# Sequential edits to a 79-residue minibinder against an HsdR N-terminal domain

The target is the Type I restriction enzyme HsdR N-terminal domain-containing protein from Bacteroidota.

Target sequence: MQKLQLPEYSFRIRKRDAGDLIFDEFRHRWVALTPEEWVRQHFLKYLSDEKKCPPSLMAVEKKVEINELQQRFDLLVYDRSGNPLMVAEFKAPHISVTQAVFDQALRYNSVLRAPYFLISNGFNHFICRIDYLNRLTSYLREIPSFDDMVAWATPE
Starting binder, the first baseline: SEEAKEAREFLSGENPSLGSYFFVFFQLDQFVSEEDFDKLQKILTKALFGSPKERKKYQKEFIEVVKDNKEFKDYIKNN

Co-folded model of the target and the binder:
């Protein structure tokens, strides 16, 4: 599999004639190993291992009803109160992160209103923080830890 | 590249989407001063929280900040 601009992790991979499978530790099942899934699985491990996001608060490919329509998010991270904290969209490494990708992510988040959104193809990682109360946006050069994201999003 | 093509389209004044602001803004990160970066973030914020009909106005403000950035222009020209 292709090396990404992320830490290397060990994955459980099952080779098959019909296509390889990767074990998803967050959904607790084998899923098709595609280039996009390779990126997603790296980010799931990165967020849990390095940024200390609790796995139980990381919803992979979550369907959420927004305005009576079902929307599916590649990853939705919740805070401990059940509020959306971060929305993430992943693309295969050969797919450029284009304005259309940002349009999609921003459209979904305009209703969900998570304070953080992340877009990545495994080589280019884009993270933004939105302060809905003060109407401010910030580009972040690093993904903050879970605790830092929660602390910023829920000021005392 | 597709990134450079989309940046050229935005900078030419084509009808902007909200995603095009974020996309071009992230391409500019390595090319702009902290002062210009702060200006661009403010314009991005106006586009995010403003009306869709004002996006062309904010696009013009955005372009004005970066119009003299030779490194970025070379980047999008050469890619």

All structures and outcomes below are computed by a structure prediction model; none has been tested by experiment.

1. The first candidate combines E3N, Q41K, T45S and G50A. It is expected to be a weaker binder than the starting design, so the baseline stays. In that baseline, E3 on helix 1 hydrogen-bonds to the target's S96. On helix 3, Q41 bonds to the backbone of Y139, while T45 bonds to T137 and rests on L136. G50 only brushes R135. The model finds no reliable placement for the edited binder. Q41K may contribute by putting a charge where a neutral side chain served, but the edits cannot be separated.

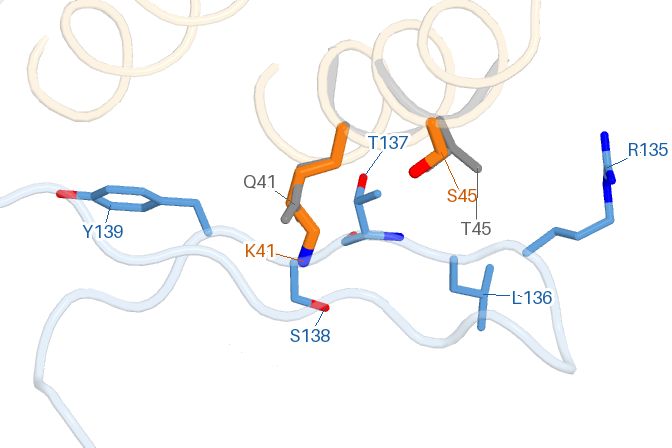
The edits T45S and Q41K, laid onto the earlier design's pose, near target residues L136, T137 and Y139, with old side chains gray, new ones orange and the target blue. Each close-up shows one of several predicted models, with close polar atoms joined by dashes; some don't hold up in repeat predictions, and the text doesn't count them.

2. F23L, F26W and F49D are made together, and computed binding goes down; the baseline is kept. F23 and F26 sit on helix 2, the first against the target's V97, T98, Q99 and F102, the second against F102, F126 and Y139. F49, on helix 3, covers I130, Y132 and R135. None of these contacts can be traced in the candidate, whose position on the target is uncertain. F49D probably hurts, since a small charged side chain is a poor substitute for an aromatic ring beside I130 and Y132, though its share of the loss is unknown.

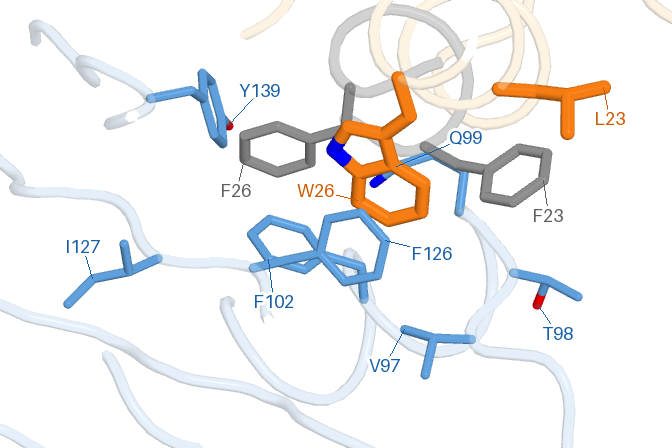
The edits F26W and F23L near target residues T98, Q99, F102, F126 and Y139.

3. A single edit, Y21L, is made on helix 2. Computed binding goes up, and the candidate becomes the baseline. Neither the old tyrosine nor the new leucine has a steady contact with the target. The differences appear at neighbors: F22 now reaches the target's F126 but gives up C128, and F26 gains H125. As the only edit, Y21L earns the credit, perhaps through a small shift of helix 2, but the contacts do not establish how.

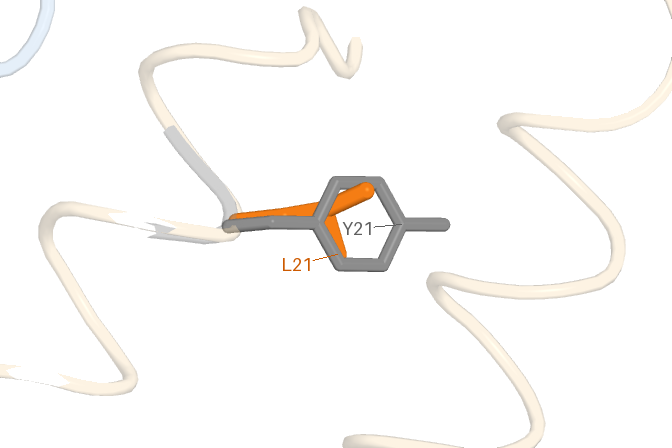
The edit Y21L, with no target residue close enough to be drawn.

4. E3S, S17Q, L18P and Q41N go into one candidate. It is expected to be a much weaker binder, and the baseline stands. Before the edits, E3 bonds to S96, S17 in the loop before helix 2 bonds to D103, L18 at the start of that helix covers L106, and Q41 bonds to the backbone of Y139. Afterward the model cannot settle the binder on the target. Q41N shortens a side chain that had been reaching the target, a plausible part of the loss, but the group hides each edit's share.

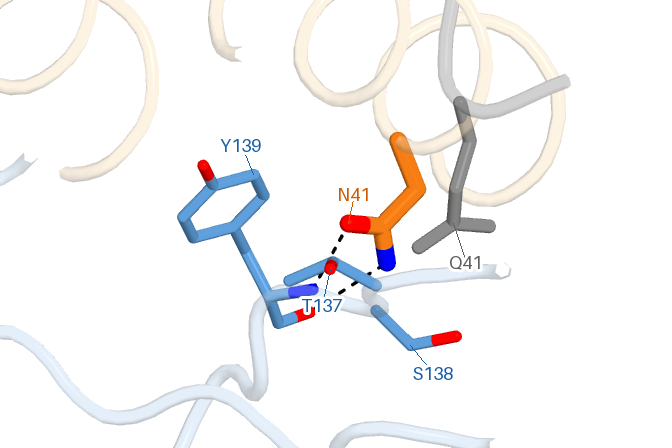
The edit Q41N near target residues T137, S138 and Y139.

5. F23I is tested alone. Computed binding goes down by a large margin, and the baseline is unchanged. F23 lies on helix 2 against the target's V97, T98, Q99 and F102, and with isoleucine there the model no longer offers a dependable pose. Isoleucine is also greasy, so greasiness alone is evidently not enough. Its different shape, branched close to the backbone, may be what fits badly. With no other edit present, the loss belongs to F23I.

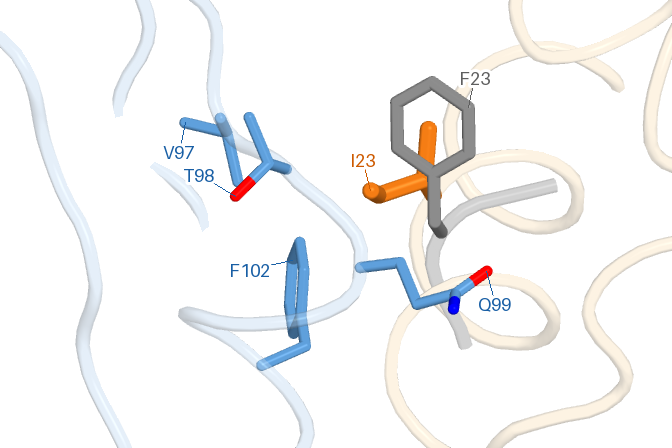
The edit F23I near target residues V97, T98, Q99 and F102.

6. The next candidate carries E3D, S20N and F25M. Its computed binding goes down, so the baseline remains. E3 had bonded to S96, while on helix 2, S20 touched Q99 and F25 lay against Y139. The predicted placement is now too uncertain to show what replaces them. Methionine keeps F25's greasy character but not its aromatic ring, which may matter beside the ring of Y139. The three edits are not separated.

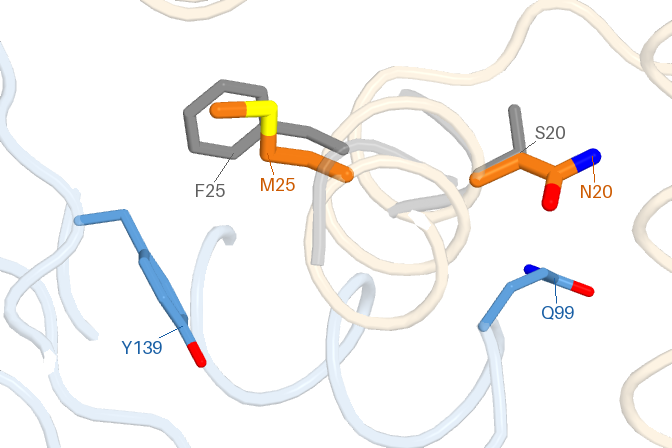
The edits S20N and F25M near target residues Q99 and Y139.

7. N15D and D29K are paired. The result is expected to be a stronger binder and becomes the baseline. N15 is in a loop, without steady target contact before or after. D29, on helix 2, had rested on Y139 and formed a salt bridge with the target's R141. K29 still rests on Y139, but the salt bridge is gone, as expected when a positive side chain faces another. The contacts therefore do not explain the gain, and neither edit can claim it.

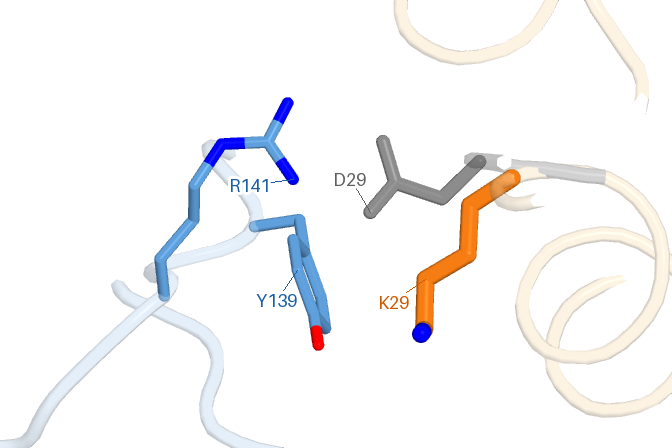
The edit D29K near target residues Y139 and R141.

8. E3L, L48V and F49I are combined, and computed binding goes down sharply; the baseline is retained. E3 had bonded to S96. On helix 3, L48 covered I130 and T137, and F49 covered I130, Y132, R135 and L136 while its backbone bonded to R135. No trustworthy arrangement is predicted for the candidate. Both helix 3 replacements are greasy but smaller than the originals, so they may leave this patch underfilled. E3L could also contribute.

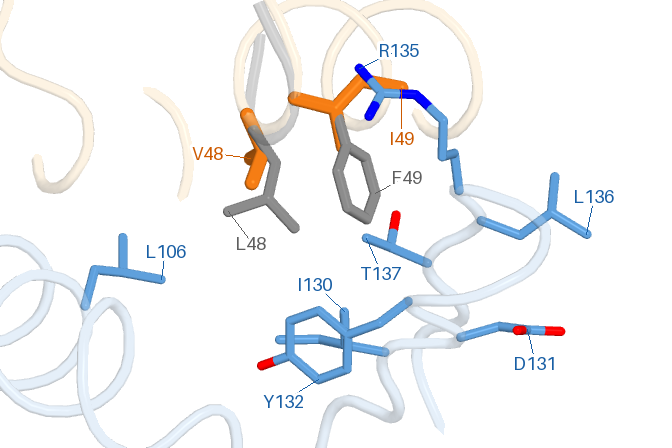
The edits F49I and L48V, laid onto the earlier design's pose, near target residues I130, Y132, R135, L136 and T137.

9. G19W, T45Q and F49D make up this candidate. It is expected to be a much weaker binder, leaving the baseline in place. G19, early in helix 2, bonds to the target's D103 through its backbone. T45 bonds to T137 and its backbone, and F49 covers the patch from I130 to L136. The model loses a clear view of all three. Tryptophan is far larger than glycine and may crowd the approach to D103, but F49D and T45Q are equally open to blame.

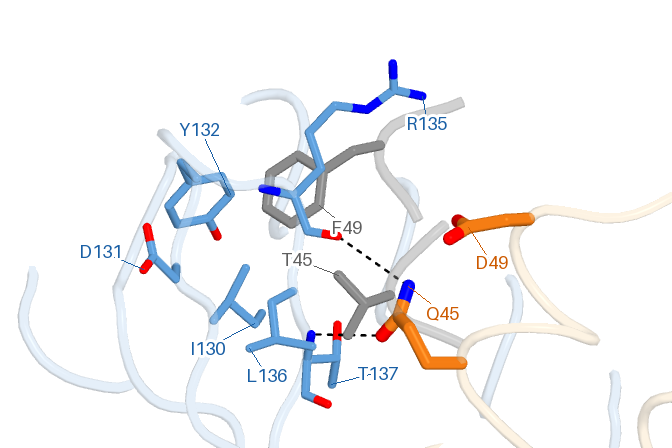
The edits T45Q and F49D near target residues Y132, R135, L136 and T137.

10. Q41A and T45E are made together on helix 3. Computed binding goes down by a wide margin, and the baseline holds. Q41 had bonded to the backbone of Y139 and touched T137 and S138; T45 had bonded to T137 and rested on L136. The edited binder has no well-defined position. Alanine cannot make the hydrogen bond that Q41's side chain made, a likely cost, while T45E adds a charge at the same edge. Their effects remain entangled.

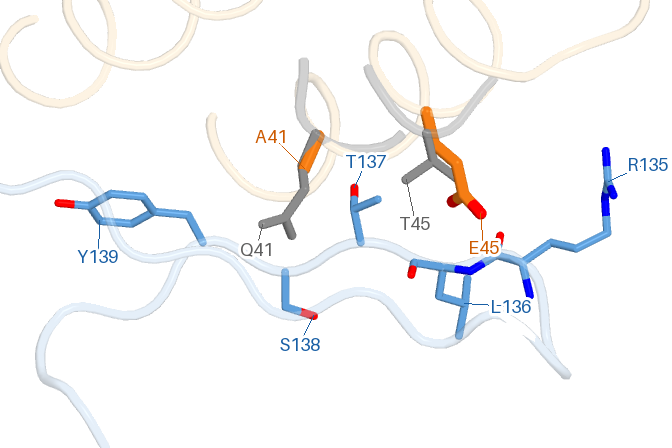
The edits T45E and Q41A, laid onto the earlier design's pose, near target residues L136, T137, S138 and Y139.

11. This candidate joins E2D, E3V and L48F. It is expected to be a much stronger binder and is carried forward as the baseline. Near the binder's start, D2 has only a marginal touch on T98, and V3 gives up the hydrogen bond to S96. On helix 3, F48 keeps I130 and T137 and adds the target's L106 and Y132. Q41 loses its touch on T137, and F49 loses I130. The larger aromatic side chain at 48 probably helps by covering more greasy surface, but the trio is untested separately.

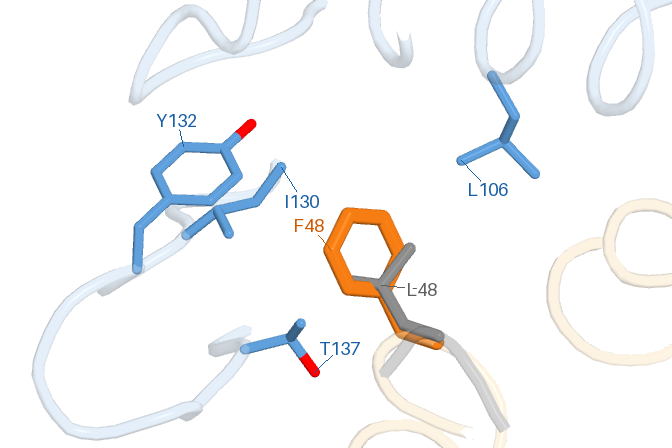
The edit L48F near target residues L106, I130, Y132 and T137.

12. L18I, S20H, F23L and D36K are introduced at once. Computed binding goes up, and this becomes the baseline. I18 still covers L106. H20 keeps its contact with Q99 and adds a hydrogen bond to it. L23 retains T98 and F102 but loses V97 and Q99, while K36, on helix 3, has no steady target contact, like D36 before it. S17 also gains a bond to Q99. Histidine's larger polar side chain may help at Q99, though the gain belongs to the group.

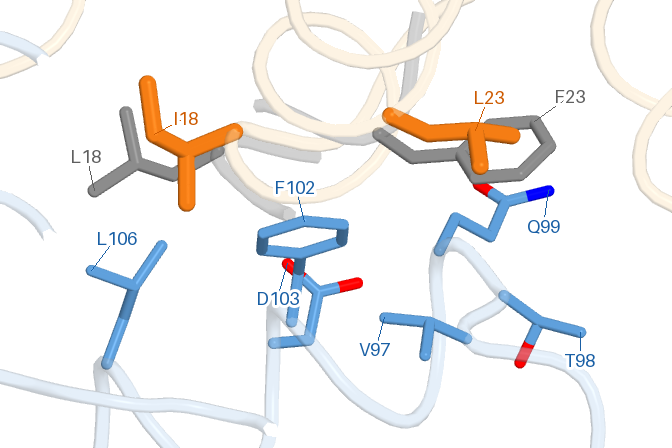
The edits F23L and L18I near target residues T98, F102 and L106.

13. E34G and F37Y are made on helix 3. The candidate is expected to be a far weaker binder, and the baseline is kept. E34 had formed a salt bridge with the target's R141; G34 has no steady contact. Y37 only grazes Y139, where F37 had packed firmly. Elsewhere F25 loses F126 and Q41 loses S138. Glycine has no side chain with which to pair with R141, which probably accounts for some of the loss, but F37Y is not isolated.

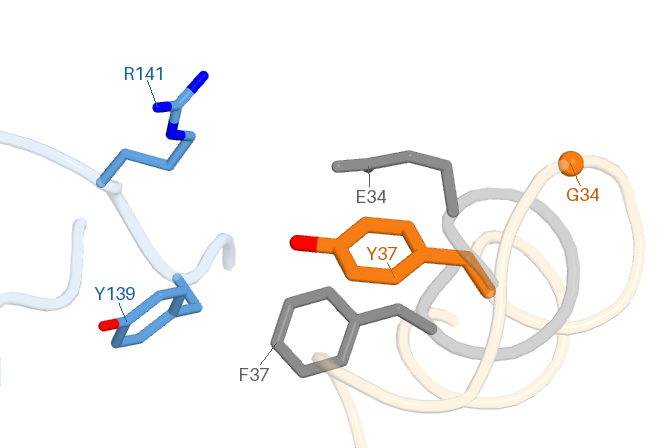
The edits F37Y and E34G near target residues Y139 and R141.

14. E9K and F49D form the next pair. Computed binding goes down heavily, and the baseline does not change. E9, on helix 1, was only near Q99. F49 was far more engaged, covering Y132, R135 and L136, with its backbone bonded to R135. The candidate's pose is unreliable. Aspartate's charge might be thought to suit R135, but it cannot replace the greasy aromatic surface, the likelier source of trouble. E9K may add to it.

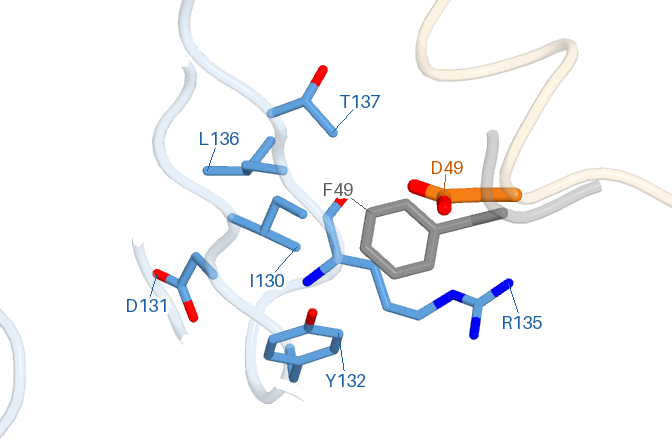
The edit F49D, laid onto the earlier design's pose, near target residues Y132, R135 and L136.

15. V3L, S17G and F49L are combined. The candidate is expected to be a much weaker binder, so the baseline stays. L3 leaves T98 for F126, G17 loses the hydrogen bonds S17 made to Q99 and D103, and L49 keeps Y132 but loses R135 and L136. E6 and H20 also lose their bonds at Q99. New contacts from D2 to S96 and from F26 to I127 do not compensate. Leucine is smaller than phenylalanine, consistent with the thinner cover at 49, but the loss is shared among the edits.

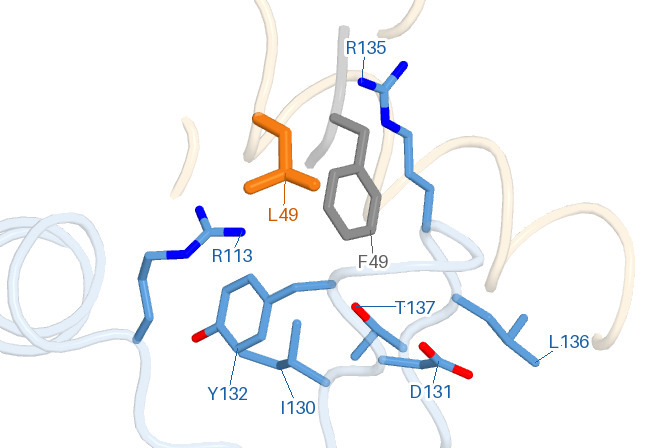
The edit F49L near target residues Y132, R135 and L136.

16. H20D is made alone on helix 2. Computed binding goes down by a large margin, and the baseline is unchanged. H20 had both packed against the target's Q99 and hydrogen-bonded to it; with aspartate, the model gives no dependable pose. A negative charge may be harder to accommodate beside neutral Q99 than histidine. The contacts cannot confirm that reason, but the loss itself is due to this edit.

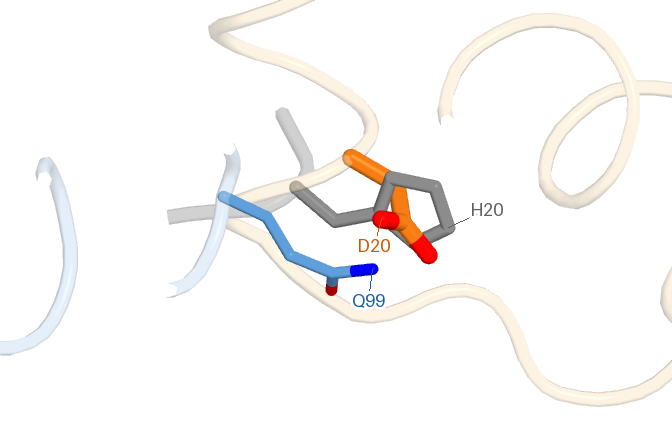
The edit H20D, laid onto the earlier design's pose, near target residue Q99.

The best design overall is the candidate from paragraph 12, expected to bind far more strongly than the starting design.

Final sequence: SDVAKEAREFLSGEDPSIGHLFLVFFQLKQFVSEEKFDKLQKILTKAFFGSPKERKKYQKEFIEVVKDNKEFKDYIKNN

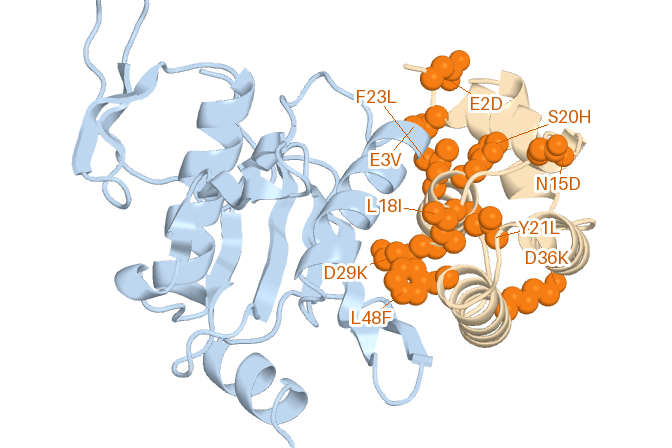
The whole final complex, with the target pale blue, the binder pale orange and the side chains that differ from the start shown as orange spheres.

**What this target wants from a binder**

The predictions favor a greasy, largely aromatic face on helix 2: F22, L23, F25 and F26 against the target's F102, F126 and Y139, with I18 on L106. Position 23 accepts phenylalanine or leucine, but isoleucine alone costs a great deal. On helix 3, phenylalanine is favored at 48 and 49, over L106, I130, Y132 and L136. Aspartate, isoleucine and leucine at 49 all appear in losing candidates, though never alone.

Around this core, the predictions favor polar side chains that match their partners: S17 near Q99 and D103, Q41 at the backbone of Y139, T45 at T137, and E34 opposite R141. Every replacement tried at these positions falls in a losing group, so each one's cost is uncertain. At position 20, serine or histidine suits Q99, while aspartate is clearly disfavored. G19 is best left small. Position 29 does not need an acid, and valine is workable at 3 despite losing the bond to S96. Y21L shows that a residue without target contact can still matter.